The binder covered a largely hydrophobic surface of subunit F of an archaeal A-type ATP synthase, where beta strands lay between helices and loops, with a few charged residues at the rim. The binder itself was a 67-residue miniprotein that presented two helices to this surface.

Target sequence: MDEEYLDIVVVGDDLLIDGFRLAGIKKYYKVSDEKEAEELLSKLLGQTDISIIIILDKFLEKMDWRIKKRIELTAKPIVVAIPSKDGPIEEEISLAKLIKRALGFDILNSESNK

Starting binder: SREFEIIEREYKKLVAQLGEVAKEVKELVADGGLSEEEFRRRRRRIKEKAAAILRPFAVLLAKYGAL

Computed backbone of the complex, before any changes:
């Protein structure tokens, strides 16, 4: 019975972390940019008690080739990127905000529509 | 709120699925009988499974980006 998920680590911004904290993830690290993320990942890759590291794709894409190679060669933990709509591509950000607004309104109205 | 309950339920399902993947990772590294090719193939499939689990989550994060 693993209600704490101690071998799963999330590295990202507040948004990513808050979502996984809601679901019960206990190991998370807030980073501000790919350099911070790379330093942290370099340390985490050496920890044998971690099975999965979840990280924003945008940070991973910008990392030095040496750490990317290390990720590929490291059997455990595995590093899995959340597919990113990264960049300030406003259509992705705008769509997210529009969906959030609509979902908030939809939740208020969807009870009456069902 | 209902939105919060929906979000929480989806995140919990995601984390449970990732917990299953974590077990697969541990089993993979504990298996000393795999050839190098079998190991890389299994590891790749495990990573692909985790990515597939996370793909809908990326959409969910985009939807709730201002939470």
């Amino acid at each position: 019975m693993d209600e704490e998920y101690l071998d799963i680590v999330v590295v990202g911004d507040d948004l990513l972390i808050d979502g996984f904290r809601l679901a019960g993830i206990k190991k998370y690290y807030k980073v501000s940019d790919e350099k911070e993320a790379e330093e942290l990942l370099s340390k985490l890759l050496g920890q044998t008690d971690i099975s999965i590291i979840i990280i924003l794709d945008k940070f991973l894409e910008k990392m030095d080739w040496r750490i990317k190679k290390r990720i590929e060669l490291t059997a455990k933990p595995i590093v899995v990127a959340i597919p990113s709509k990264d960049g300030p591509i406003e259509e992705e950000i705008s769509l997210a905000k529009l969906i959030k607004r609509a979902l908030g309104f939809d939740i208020l109205n969807s009870e009456s529509n069902k | 709120s209902r939105e919060f309950e929906i979000i929480e339920r989806e995140y919990k399902k995601l984390v449970a699925q990732l917990g299953e993947v974590a077990k697969e990772v541990k089993e993979l590294v504990a298996d000393g009988g795999l050839s190098e090719e079998e190991f890389r193939r299994r590891r790749r499939r495990i990573k692909e499974k985790a990515a597939a689990i996370l793909r809908p989550f990326a959409v969910l994060l985009a939807k709730y980006g201002a939470l």

All structures and binding effects here were computed, and only experiments could confirm them.

At the start, the binder's first helix placed Val15 against the target's Tyr5, Phe20, Ala23 and Ile25, while its Lys26 formed a salt bridge with the target's Asp7. On the second helix, Arg43 hydrogen-bonded to the target's backbone, and Leu54 rested on the target's Ile54, Val80 and Ile82. Each mutant was made from the running best and compared with it, and all mutations were in the binder.

The first mutant, Ala22→Met, was predicted to bind far worse. Alanine's methyl group had rested on Ile52 in a target strand, but with methionine no reliable binding arrangement emerged. The helix probably lay too close to the strand to admit a long side chain.

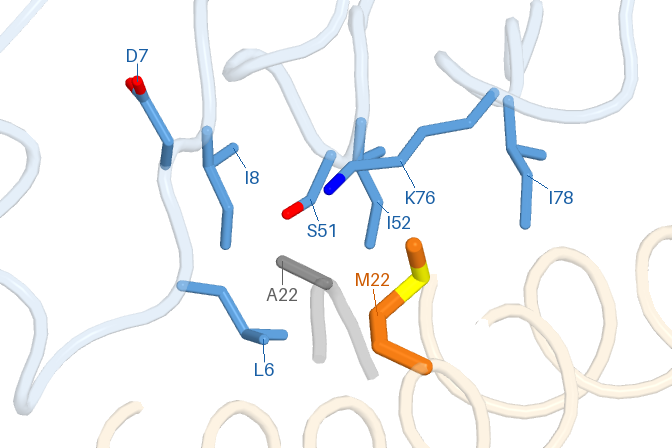
Ala22→Met is shown near the target's Asp7, Ile8, Ser51 and Ile52, with the old side chain gray, the new one orange and target residues blue. Here and below, any dashes link polar atoms that lie close in one sampled model; only those that persist from model to model count as bonds in the text.

Ala22→Tyr was a far poorer predicted binder. Again the snug contact with the target's Ile52 gave way to an uncertain placement. A flexible chain and a rigid ring had fared alike, suggesting that size was the problem.

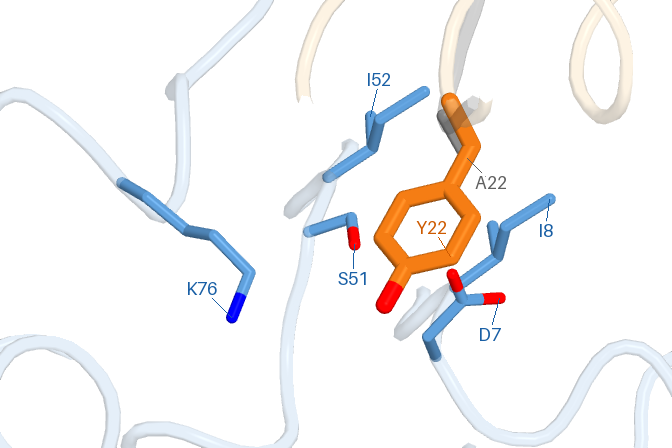
Ala22→Tyr, overlaid on the earlier pose, is shown with the target's Asp7, Ile8, Ser51, Ile52 and Lys76.

With Val15→Ile, Lys47→Glu and Leu54→Phe together, predicted binding was far weaker. Ile15 and Phe54 kept their predecessors' partners, although the binder shifted. Lys47 had paired with the target's Glu72 and leaned on Ile78, whereas glutamate lost the salt bridge and only grazed Ile78. Putting like charges near each other was a plausible cost, but the extra bulk at the other positions could also have mattered.

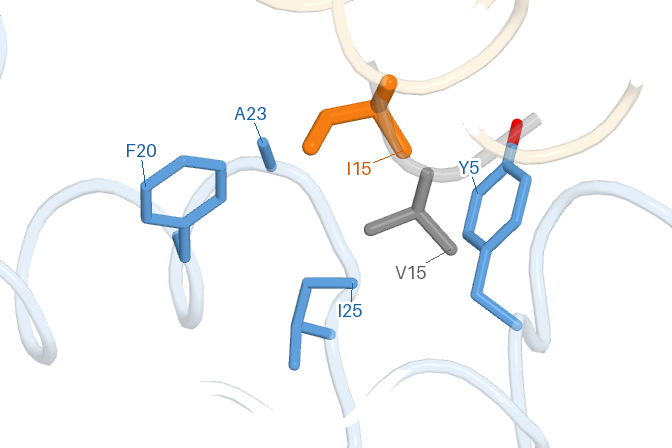
Val15→Ile is shown among the target's Tyr5, Phe20, Ala23 and Ile25.

Gly65→Ala was predicted to bind better and became the running best. Glycine had scarcely reached the target's Leu15, while alanine packed against it. The binder shifted, and its Tyr64 gained contact with the target's Asp18. The added methyl probably helped both by covering a hydrophobic side chain and by steadying the helix.

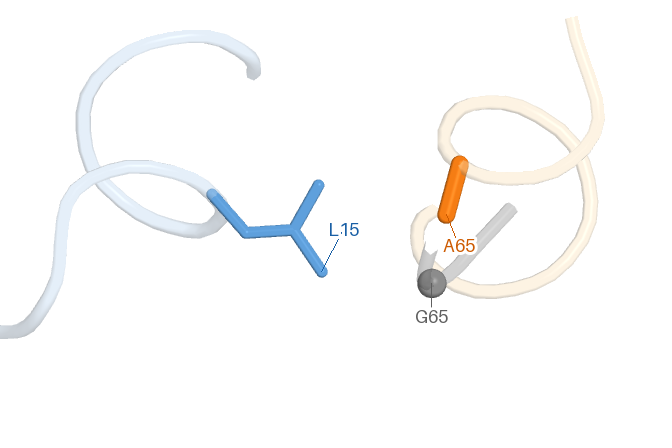
Gly65→Ala is shown beside the target's Leu15, with the old binder overlaid on the new pose.

Tyr64→Leu left predicted binding about the same, so tyrosine stayed. The ring had touched the target's Leu15 and Asp18, and leucine kept Leu15 while trading Asp18 for Leu22. Either side chain seemed able to cover this edge of the patch.

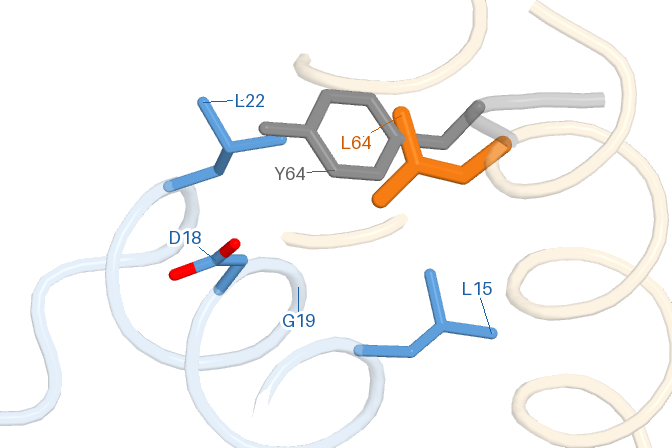
Tyr64→Leu is shown with the target's Leu15, Asp18, Gly19 and Leu22.

The mutant Ala16→Pro was a poorer predicted binder. Both residues only brushed the target's Tyr5, but the binder moved, parting its Phe57 from the target's Ile82 and its Tyr64 from Leu15 and Asp18. Proline lacks the amide hydrogen that a helix needs, so a local distortion may have spread across the interface.

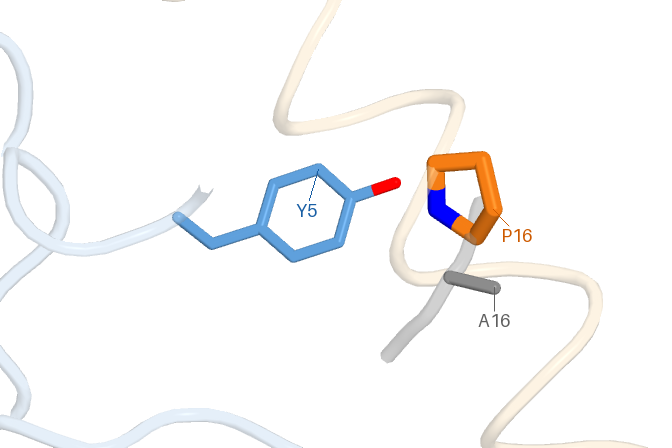
Ala16→Pro is shown next to the target's Tyr5.

Lys26→Arg with Ala65→Lys made little difference to predicted binding, and the pair was set aside. Arginine preserved the salt bridge to the target's Asp7, and lysine lay against Leu15 as alanine had, presumably through its hydrocarbon stem.

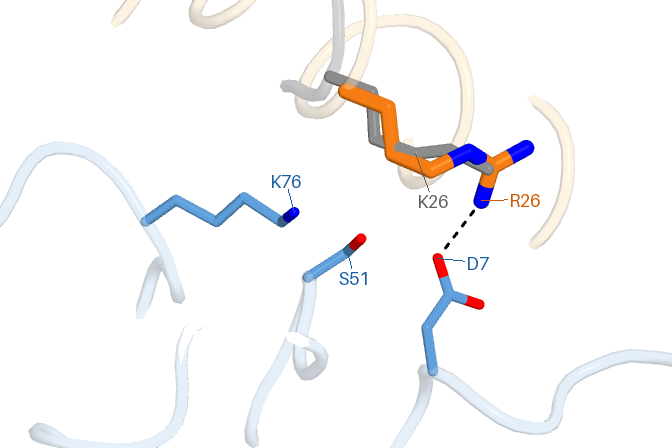
Lys26→Arg is shown with the target's Asp7, Ser51 and Lys76.

The mutant carrying Ala52→Asn and Arg55→Gln was predicted to bind about as well as the running best, which stood. Neither original residue had held a lasting contact with the target. Asparagine made none either, and glutamine merely skimmed the target's Pro83, so little had changed at the interface.

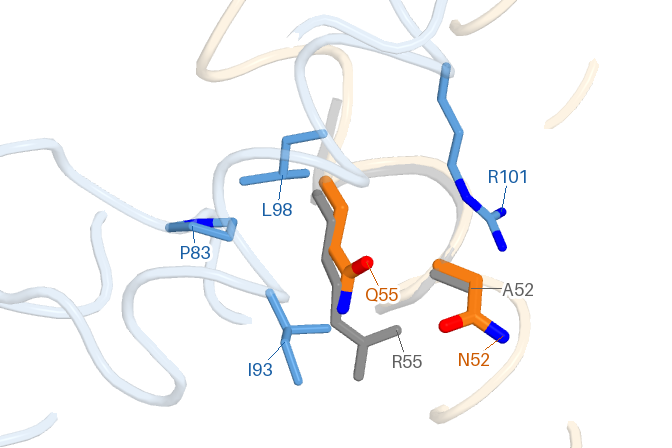
Arg55→Gln and Ala52→Asn are shown with the target's Pro83, Ile93, Leu98 and Arg101.

For Arg43→Met with Val59→Ala, predicted binding was far weaker. Arginine had hydrogen-bonded to the backbone of the target's Ile71, Glu72, Thr74 and Ala75, where a helix ran into a loop. Methionine still lay against Ala75 and Ile78 but could not donate those bonds, and the binder adopted a different pose. Position 59 had no persistent contact before or after, making the lost arginine the likelier cause, though it was not tested alone.

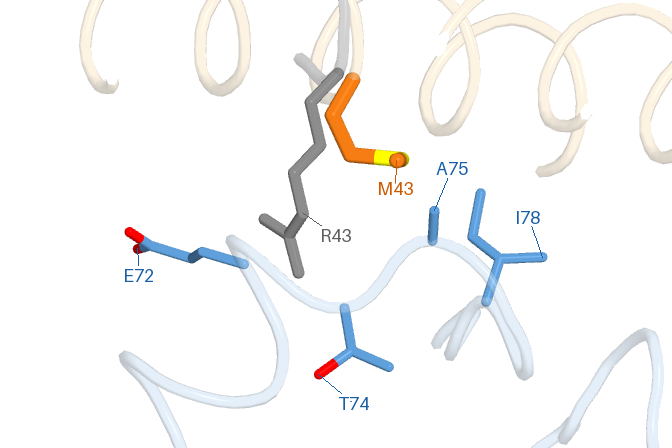
Arg43→Met is shown with the target's Glu72, Thr74, Ala75 and Ile78, with the old binder overlaid on the new pose.

Tyr11→Thr, Val25→Tyr and Ala51→Val produced a far poorer predicted binder. Tyr11 had covered the target's Gly19, Val25 had nestled against Ser51, Lys76 and Ile78, and Ala51 had just reached Val80. The mutant could not be placed with confidence, so crowding at 25 or 51 could not be distinguished from lost coverage at 11.

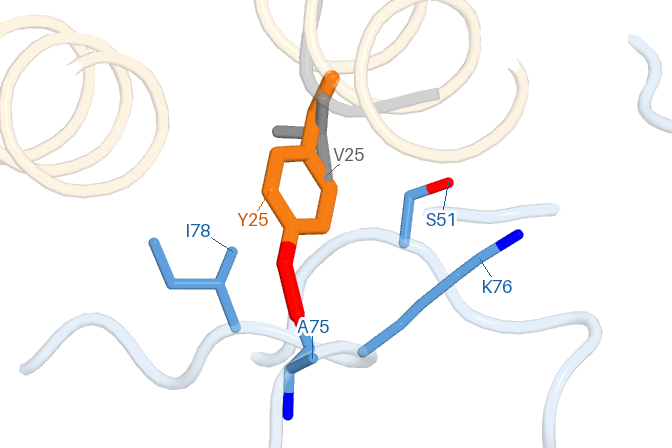
Val25→Tyr is shown with the target's Ser51, Ala75, Lys76 and Ile78.

The combination of Lys12→Arg, Leu18→Asn and Ala50→Met was predicted to bind far worse. Lys12 had touched the target's Ala23, Ala50 had sat on Val80, and Leu18 had lightly met Ile8, Phe20, Ile52 and Ile54. No dependable pose remained. A polar amide in those oily surroundings may have been costly, as may a long methionine in an alanine's space.

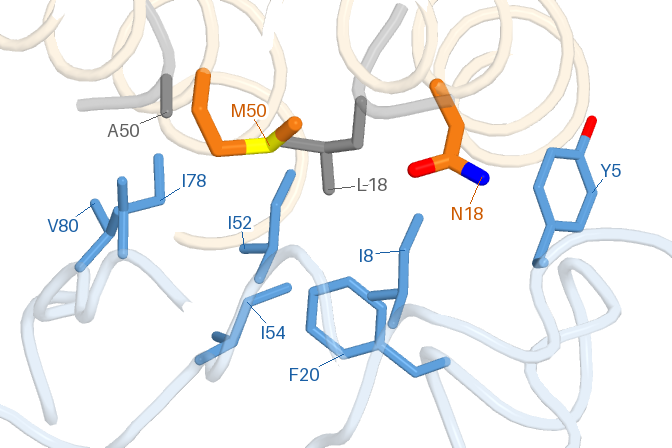
Leu18→Asn and Ala50→Met, overlaid on the earlier pose, are shown with the target's Ile8, Phe20, Ile52, Ile54 and Val80.

With Val25→Phe, Arg55→Thr and Tyr64→Leu, predicted binding was essentially unchanged, and none was kept. Phenylalanine retained valine's partners, the target's Ser51, Lys76 and Ile78. Position 55 stayed clear of the target, while Leu64 gave up Leu15 and Asp18 for a glancing touch on Gly19. The binder shifted, losing some contacts and gaining one between its Lys63 and the target's Leu103. A ring could thus fit at 25, at least in this company.

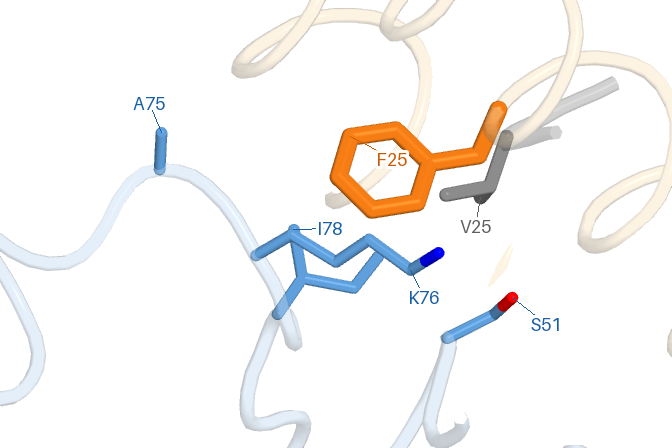
Val25→Phe is shown with the target's Ser51, Ala75, Lys76 and Ile78.

Lys26→Arg with Pro56→Lys gave a better predicted binder, and both were carried forward. Arginine maintained the salt bridge to the target's Asp7, and neither residue at 56 engaged the target. The contacts did not explain the gain, since the shifted binder actually lost Arg43's bond to the target's Glu72 and Tyr64's contact with Asp18. Arg26 had brought no gain alongside Lys65, so removing a proline from the second helix was an attractive but unproven explanation.

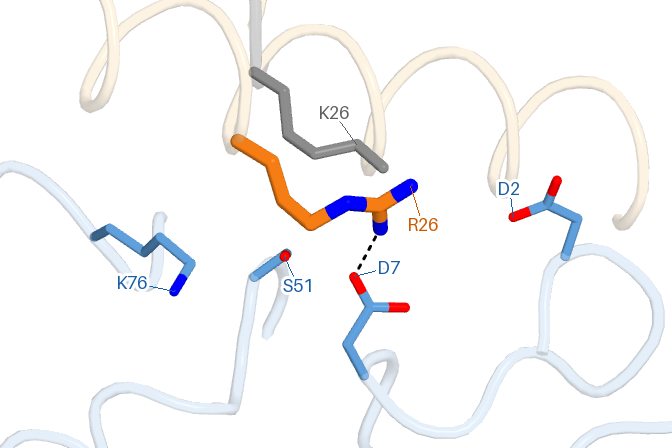
Lys26→Arg is shown with the target's Asp2, Asp7, Ser51 and Lys76.

Val15→Lys with Ala58→Ile made predicted binding far weaker. Valine had occupied the hollow formed by the target's Tyr5, Phe20, Ala23 and Ile25, and alanine had rested on Pro83. The mutant had no trustworthy pose. Burying a charge in that hollow was probably unfavorable, though isoleucine might also have crowded Pro83.

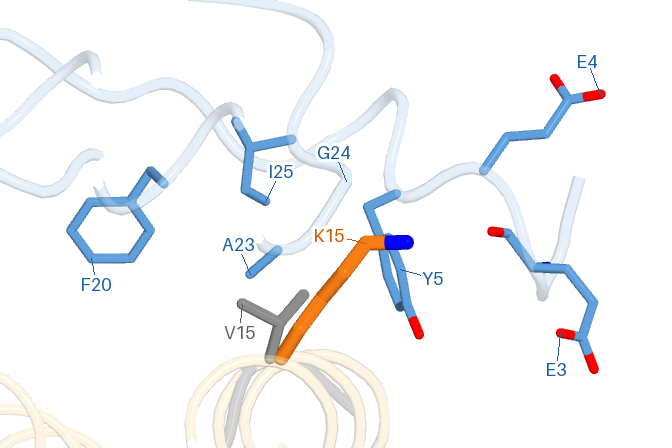
Val15→Lys, overlaid on the earlier pose, is shown with the target's Tyr5, Phe20, Ala23 and Ile25.

Lys47→Gly was predicted to bind worse. In the running best, this lysine packed against the target's Ile78 without the original salt bridge, and glycine made only faint contact with Ile78 and Val80. As with glutamate earlier, the packing was largely lost, which suggested that lysine's long stem mattered. Glycine may also have loosened the helix.

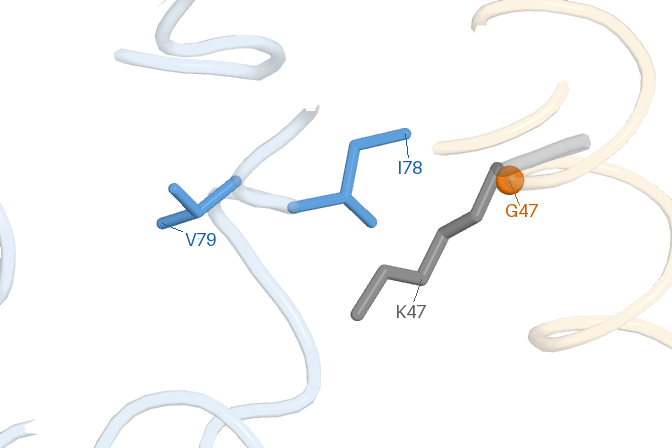
Lys47→Gly is shown beside the target's Ile78 and Val79.

The mutant Val15→Ser was a far poorer predicted binder. Serine still touched the target's Tyr5 and formed a hydrogen bond to the backbone of Ala23, but it lost valine's packing on Phe20, Ala23 and Ile25. Even with the binder's Arg43 regaining its bond to Glu72, hydrogen bonding apparently could not replace a well-filled hydrophobic hollow.

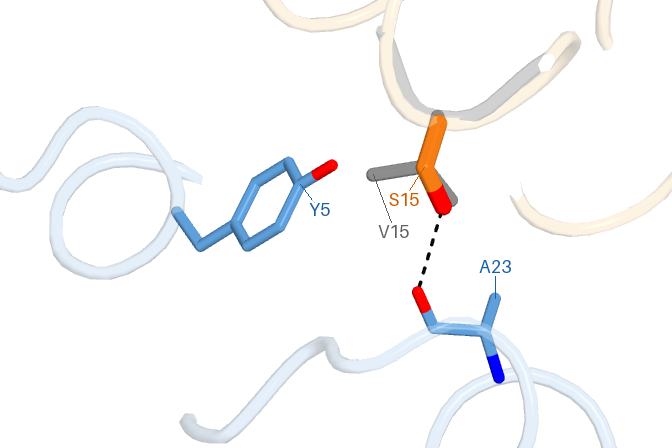
Val15→Ser is shown with the target's Tyr5 and Ala23, with the old binder overlaid on the new pose.

With Tyr11→Met, Glu37→Lys and Arg45→Glu, predicted binding was stronger, and the mutant became the running best. Tyrosine had pressed on the target's Gly19, Leu22 and Ala23, which methionine touched only lightly. Positions 37 and 45 had no stable target contacts before or after. As the binder shifted, its Lys47 hydrogen-bonded to the backbone of the target's Val79, its Phe57 reached Ala23, and its Ala58 reached Ile82. A slimmer residue at 11 may have allowed this reseating, but the charge swaps could have contributed by stabilizing the binder.

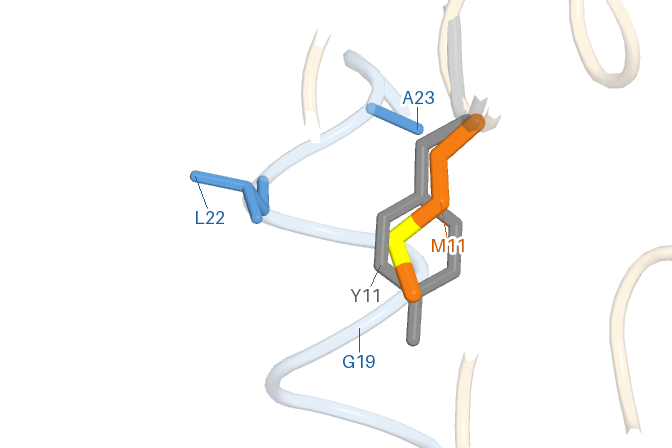
Tyr11→Met is shown with the target's Gly19, Leu22 and Ala23, with the old binder overlaid on the new pose.

That mutant was the best overall, carrying Tyr11→Met, Lys26→Arg, Glu37→Lys, Arg45→Glu, Pro56→Lys and Gly65→Ala. It was predicted to bind far better than the starting design, with a confidently modelled interface.

Final binder: SREFEIIEREMKKLVAQLGEVAKEVRELVADGGLSEKEFRRRRREIKEKAAAILRKFAVLLAKYAAL

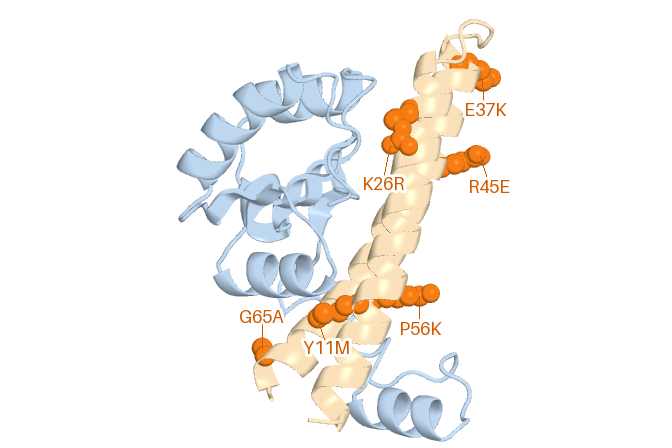
The final complex is shown with the target pale blue, the binder pale orange and the side chains that differ from the start as orange spheres.

Against this target, the predictions favored a close hydrophobic fit held by polar anchors. The binder's position 15 called for a compact nonpolar residue such as valine, and position 22 for a small one against the target's Ile52. The binder's Leu54, Phe57 and Leu61 covered the patch around the target's Phe20, Ile82 and Leu15, with alanine preferred over glycine at 65. The favored anchors were lysine or arginine at 26 facing the target's Asp7, arginine at 43 for the backbone around Thr74, and lysine at 47 across Ile78. Positions 25, 55 and 64 appeared more forgiving. The predictions argued against bulk at 22, polar residues at 15, proline at 16 and glycine at 47, and, less certainly, against an acid at 47 or the loss of Arg43.